Q: The target is prefoldin subunit alpha, and the starting design is a 94-residue minibinder.

Target: MSKMAEENDDNKAHESGHNHKEEAGDAELQQHYLDLQLLEAQIKELQQQAEAINSQVVEMSSAIASVQELSRDDKPKEALVPIAGGIFAKGEIKNTKNLVVSVGANVCVEKTADETVKLIKERLYELKKYNEQLVAQINQLSRATLSVESEVKNILRKKGSN

Starting design: MEKILLKTRSRYEVLKELLKEAVQEFLKAVAKGADGAEIISALFAAEIYLEQFKPSFEAALSAAKILGDKEFEKQLKEDAEEMEKIIEEMEKAL

How does the binder sit?

A: Its N-terminus pairs with the backbone of target E78, on a strand, and helix 1 runs past target L70, S66 and V58. Helix 2 spans two helical stretches of the target, Q47 to V58 and N139 to R143. These structures, like every gain, loss or tie, are computed rather than measured. Each variant is built on and compared with the reference, the best design so far.

Q: What does L6V/R11Y/L15F do?

A: It scores far below the start. These helix 1 substitutions shorten a leucine resting on target L70, remove the charge paired with target E59 and add bulk at target V58. Any could matter, but no reliable binding pose emerges to distinguish them.

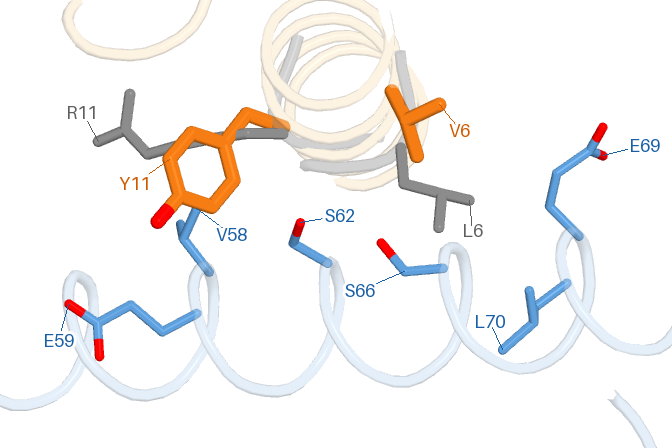
R11Y and L6V near target V58, E59 and L70, with old side chains gray, new ones orange and target residues blue. In every panel, a dashed line is a polar contact in that particular model; the text follows the consensus of the predictions, so the two can differ.

Q: And L15E/A37T/F44L?

A: It also ranks much worse. The original residues lie against target V58, S142/R143 and Q47, respectively, and their replacements cannot be placed with confidence. A carboxylate beside hydrophobic V58 is one plausible cost.

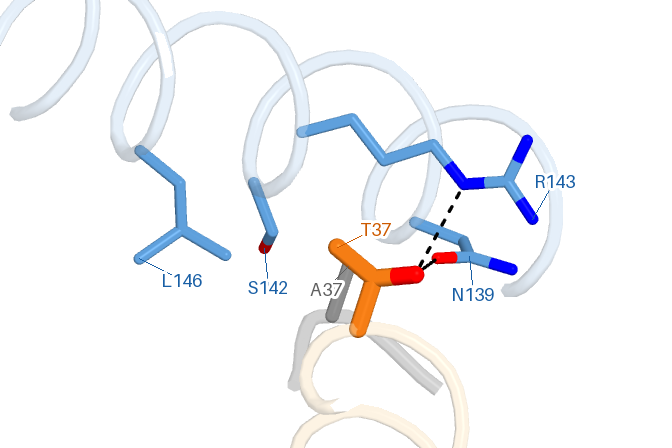
A37T beside target N139, S142, R143 and L146.

Q: How does M1T/L6M/V14I fare?

A: It is computed to be strongly unfavorable. In the reference, binder M1 meets target K77, E78 and E92, binder L6 meets target L70, and binder V14 meets target S61. The variant's pose is uncertain, so contacts do not explain the drop.

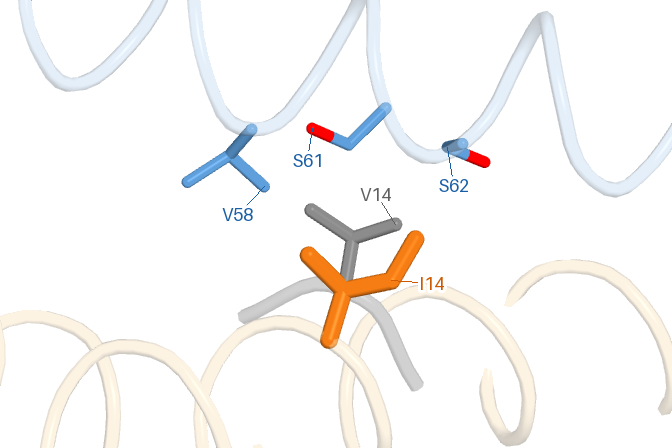
V14I near target V58, S61 and S62.

Q: What about A37W alone?

A: That variant is expected to be a much weaker binder. The alanine, early in helix 2, rests against target S142 and R143, whereas tryptophan yields no dependable pose. Probably the helices approach too closely here for an indole ring.

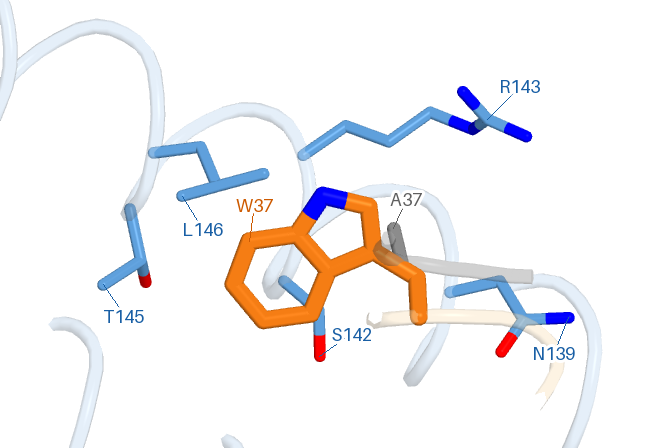
A37W among target N139, S142, R143 and L146.

Q: What happens with A45Y?

A: It scores above the start and becomes the reference. The alanine has no steady contact, but tyrosine reaches target A50, N54, N131 and V135 and hydrogen-bonds to N131. The ring seems to fill space between the target helices while its hydroxyl finds a polar partner. Elsewhere, binder A37 gains target N139, and binder M1 loses its contacts.

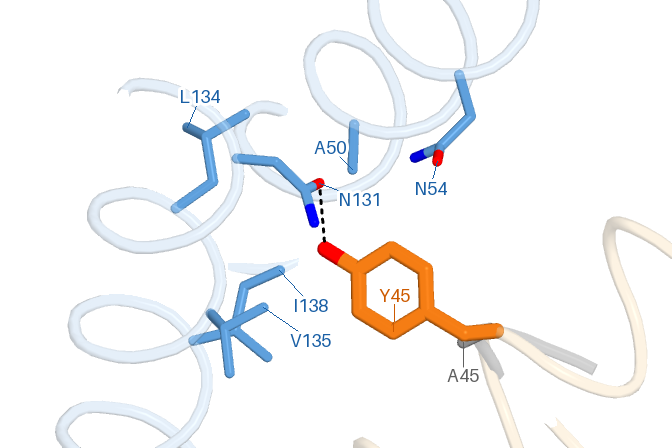
A45Y among target A50, N54, N131 and V135.

Q: With that tyrosine in place, what does S41N/F44P/Y49G do?

A: It ranks far worse, and its pose is unresolved. In the reference, binder S41 and Y49 hydrogen-bond to target N139 and N54, respectively, while binder F44 covers target Q47 and A50. Proline and glycine both tend to destabilize helices, so helix 2 itself may suffer.

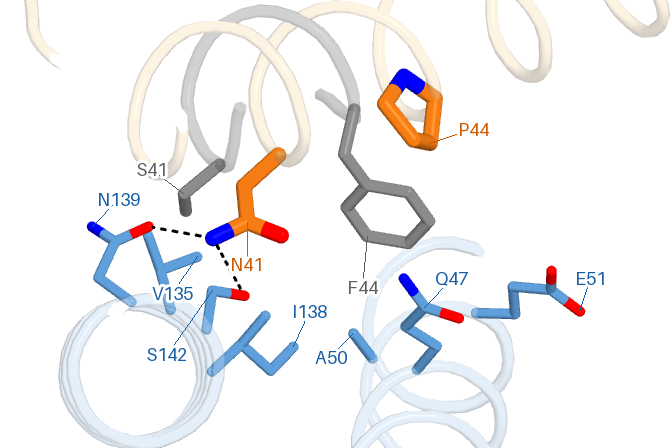
S41N and F44P near target Q47, A50 and N139.

Q: And K3P/S41I/F44H?

A: This scores far below the reference. Binder position 3 loses its salt bridge to target E69, and the proline only grazes target A79 and L80. Isoleucine touches target I138 and N139 but cannot make serine's hydrogen bond, and histidine keeps target Q47 without A50. Binder A37 also loses target N139 and R143, suggesting that helix 2 sits less snugly.

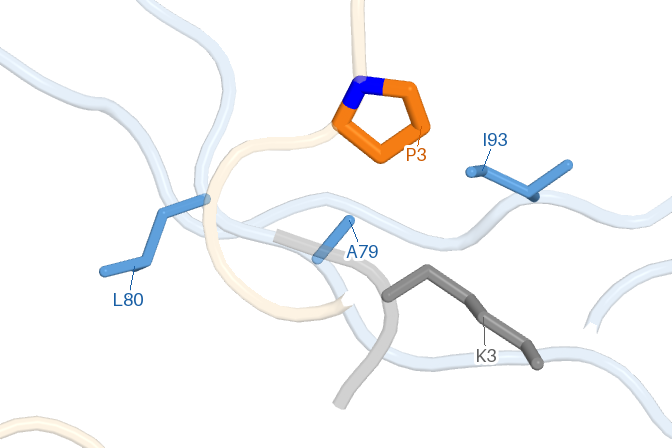
K3P near target A79, L80 and I93, with the old binder overlaid on the new pose.

Q: Where does F44V/Y45F/I48K land?

A: It ranks much worse than the reference. These helix 2 substitutions remove the ring lying over target Q47 and A50, delete the hydroxyl bonded to target N131 and replace the isoleucine resting on target E51. Losing the ring or the hydroxyl could be costly, but without a trustworthy pose the cause stays open.

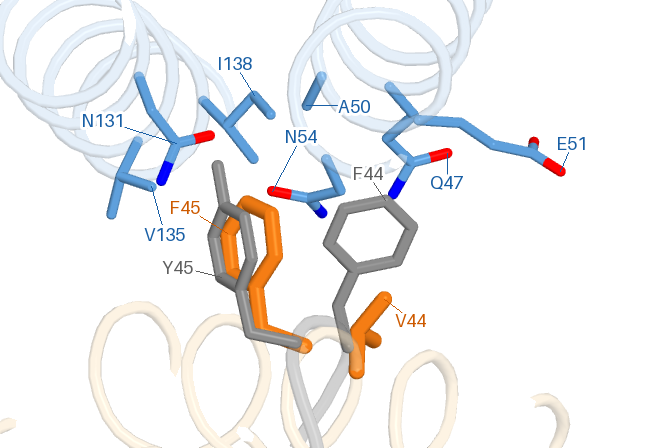
Y45F and F44V near target Q47, A50, N54 and N131.

Q: How about K3V/L6M/S10N?

A: It is computed to be favorable and is carried forward. Valine trades the salt bridge with target E69 for a backbone hydrogen bond to target E78 and contact with A79, fitting its preference for extended backbones. Methionine adds target L70 to S66 and E69. Asparagine shifts from target S62 to A65 and hydrogen-bonds to E69 as well as S66. Binder R9 now pairs with target E69, perhaps standing in for the lysine. No substitution can be credited alone.

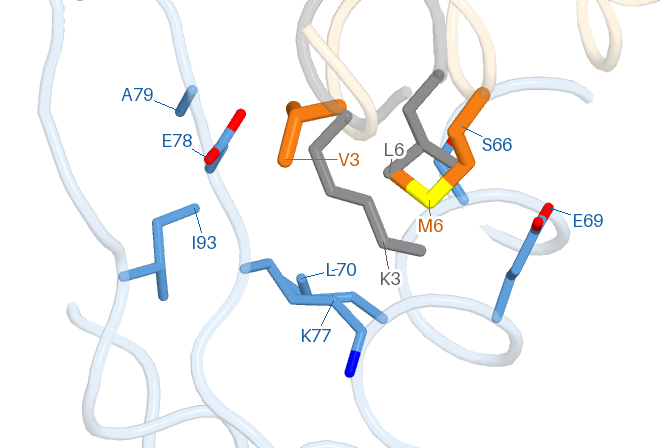
K3V and L6M near target E69, L70, E78 and A79.

Q: What comes of I4H/S41T/I48N?

A: It ranks better and becomes the reference. Threonine keeps the hydrogen bond to target N139 and adds contact with I138. Binder position 48 exchanges a hydrophobic side chain against target E51 for a hydrogen bond to target N54. Together these may outweigh binder position 4 losing its contact with target L80.

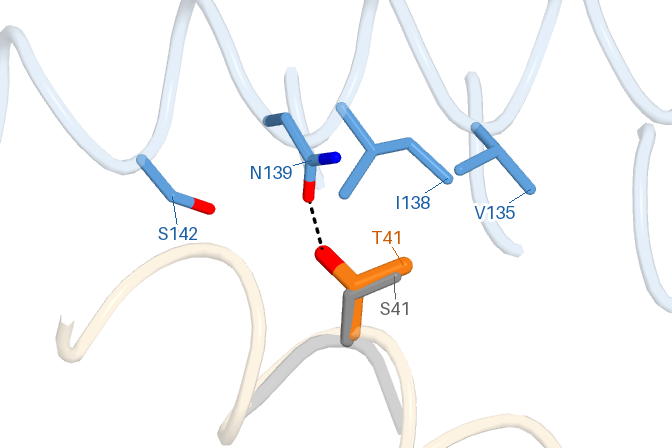
S41T near target V135, I138, N139 and S142.

Q: And L15F/D35H/E38L?

A: A weaker binder is expected, so these are not kept. Phenylalanine lies on target V58 as leucine does. Binder D35 and E38 both form salt bridges with target R143, whereas histidine merely rests against it and the new leucine meets target N139. Losing both charge pairs is the likeliest cost, despite a new contact between binder I40 and target L146.

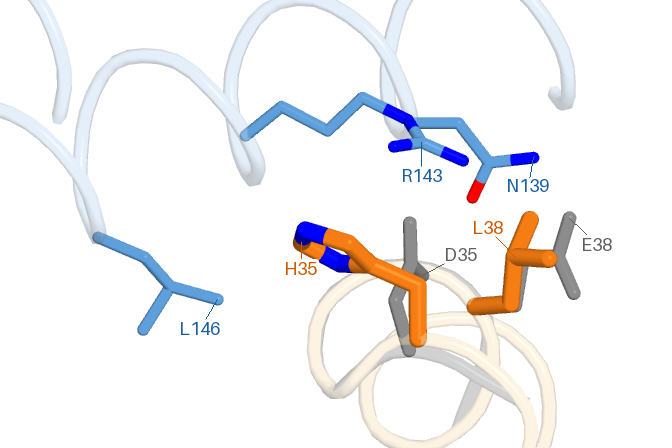
E38L and D35H near target N139, R143 and L146.

Q: What does E51K in the binder do?

A: It scores about level with the reference, which stays. The glutamate has no steady contact, and the lysine only brushes the target's own E51, perhaps too lightly for the opposite charges to matter.

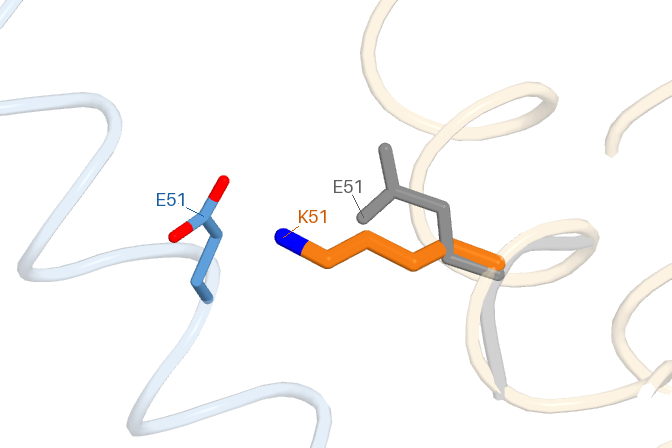
The binder's E51K beside target E51.

Q: And in the combination E2N/E51K/L94K?

A: The ranking again hardly moves. Binder K51 now forms a salt bridge with target E51, binder position 2 shifts from target K77 to E78, and position 94 stays off the interface. An exposed salt bridge may do little more than repay the cost of displacing water.

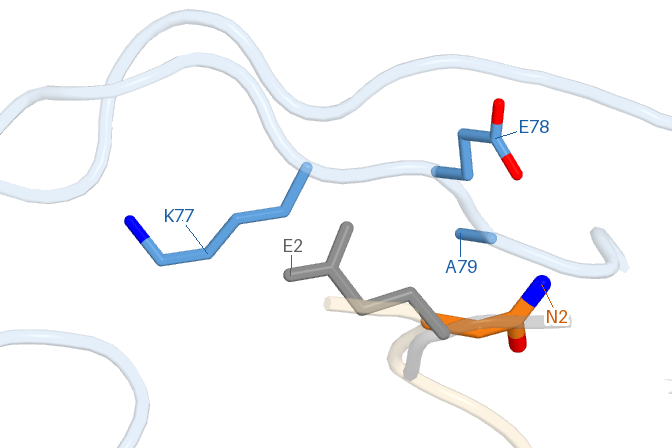
E2N near target K77, E78 and A79.

Q: How does R11K/G36E/F44W compare?

A: It is computed to be roughly neutral. Lysine preserves arginine's contact with target V58 and salt bridge to E59, adding a backbone hydrogen bond to target S62. Glutamate leans on target L146, which glycine scarcely reaches. Tryptophan covers the same target Q47, A50 and E51 as phenylalanine, so the larger ring appears to add little.

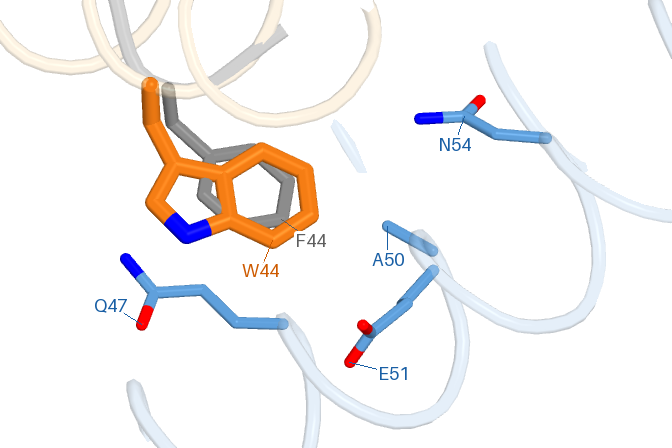
F44W against target Q47, A50, E51 and N54.

Q: What about A37V?

A: Binding is expected to be about the same. Valine retains target S142 and R143 and adds N139 and L146, without evident benefit. The site apparently has room for a small branched side chain, though not for tryptophan.

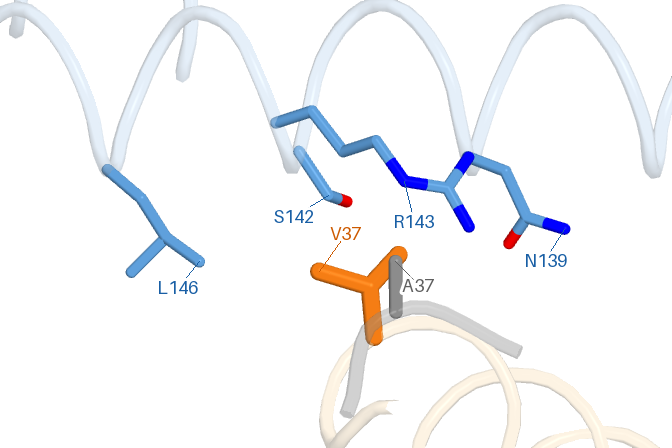
A37V among target N139, S142, R143 and L146.

Q: And E2N/R11K/Q52L?

A: It ranks alongside the reference. Asparagine gives up target K77 and only skims E78, while lysine again holds target V58 and E59. Leucine settles against target N54, which glutamine only grazes. The binder's position 11 thus seems to accept either long, positive side chain.

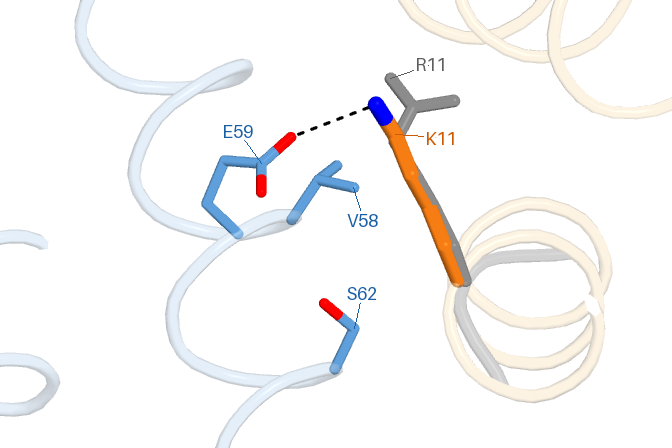
R11K near target V58, E59 and S62.

Q: What does E17D/Q52L/S56A give?

A: It scores much the same, leaving the reference in place. Binder positions 17 and 56 lack steady contacts before and after, and the leucine here only brushes target S55 and V58. These positions are probably too peripheral to matter much.

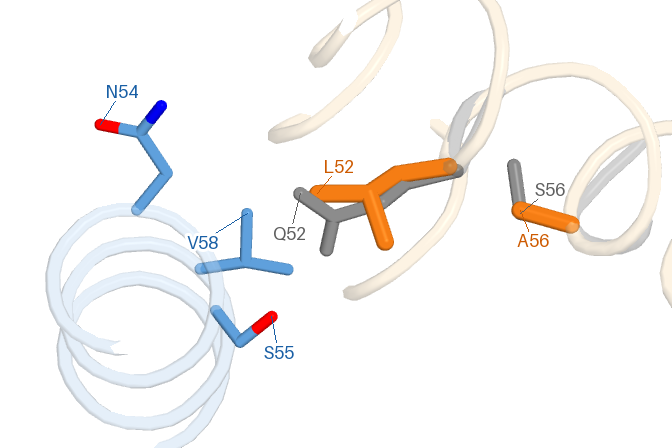
Q52L and S56A near target N54, S55 and V58.

Q: How about R11H/L18R/A37Q?

A: It is computed to be unfavorable. Histidine keeps target V58 but loses the salt bridge to E59. Arginine gives up leucine's contact with target V58 and brings its positive charge near target K128. Glutamine retains target S142 but not R143. Lost attraction, new repulsion and poorer fit may all contribute.

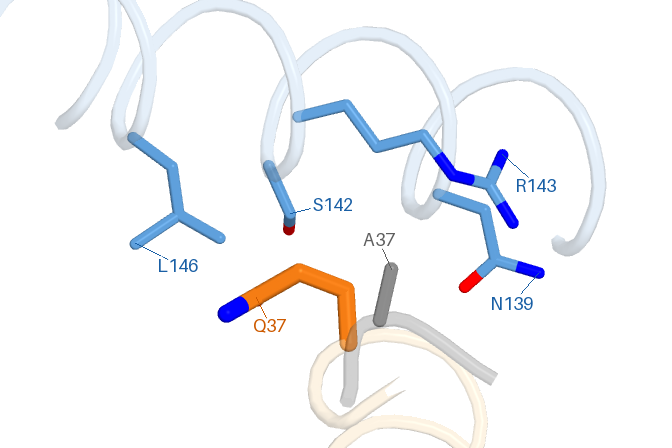
A37Q near target N139, S142, R143 and L146.

Q: Which design is best overall?

A: The one carrying K3V/I4H/L6M/S10N/S41T/A45Y/I48N, which ranks far better than the start and has a confidently predicted interface.

Its sequence: MEVHLMKTRNRYEVLKELLKEAVQEFLKAVAKGADGAEIITALFYAENYLEQFKPSFEAALSAAKILGDKEFEKQLKEDAEEMEKIIEEMEKAL

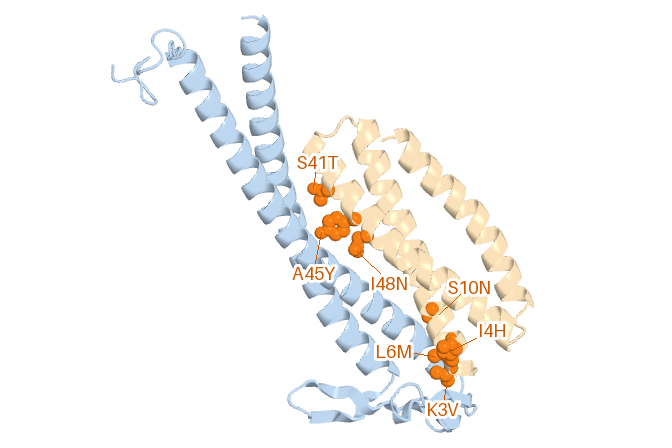
The whole final complex, with the target pale blue, the binder pale orange and side chains that differ from the start as orange spheres.

Q: So what does this target want from a binder?

A: On helix 2, the predictions favor tyrosine at 45, reaching between the target helices to N131; it is the only gain traced to a single substitution. Around it they favor an aromatic at 44 and hydrogen-bonding side chains: binder T41 for target N139, and binder N48 and Y49 for target N54. Position 37 suits alanine or valine, with acids at 35 and 38 facing target R143.

On helix 1, they favor binder V3 along the target strand, binder M6 against target L70 and binder N10 bonding to target S66 and E69. Positive side chains at 9 and 11 meet target E69 and E59, and hydrophobic ones at 15 and 18 cover target V58.

They disfavor a very bulky residue at 37. Less certainly, because those substitutions come in groups, they also disfavor helix breakers in helix 2, charges at 15 or 18, and giving up the salt bridges to target E59 and R143.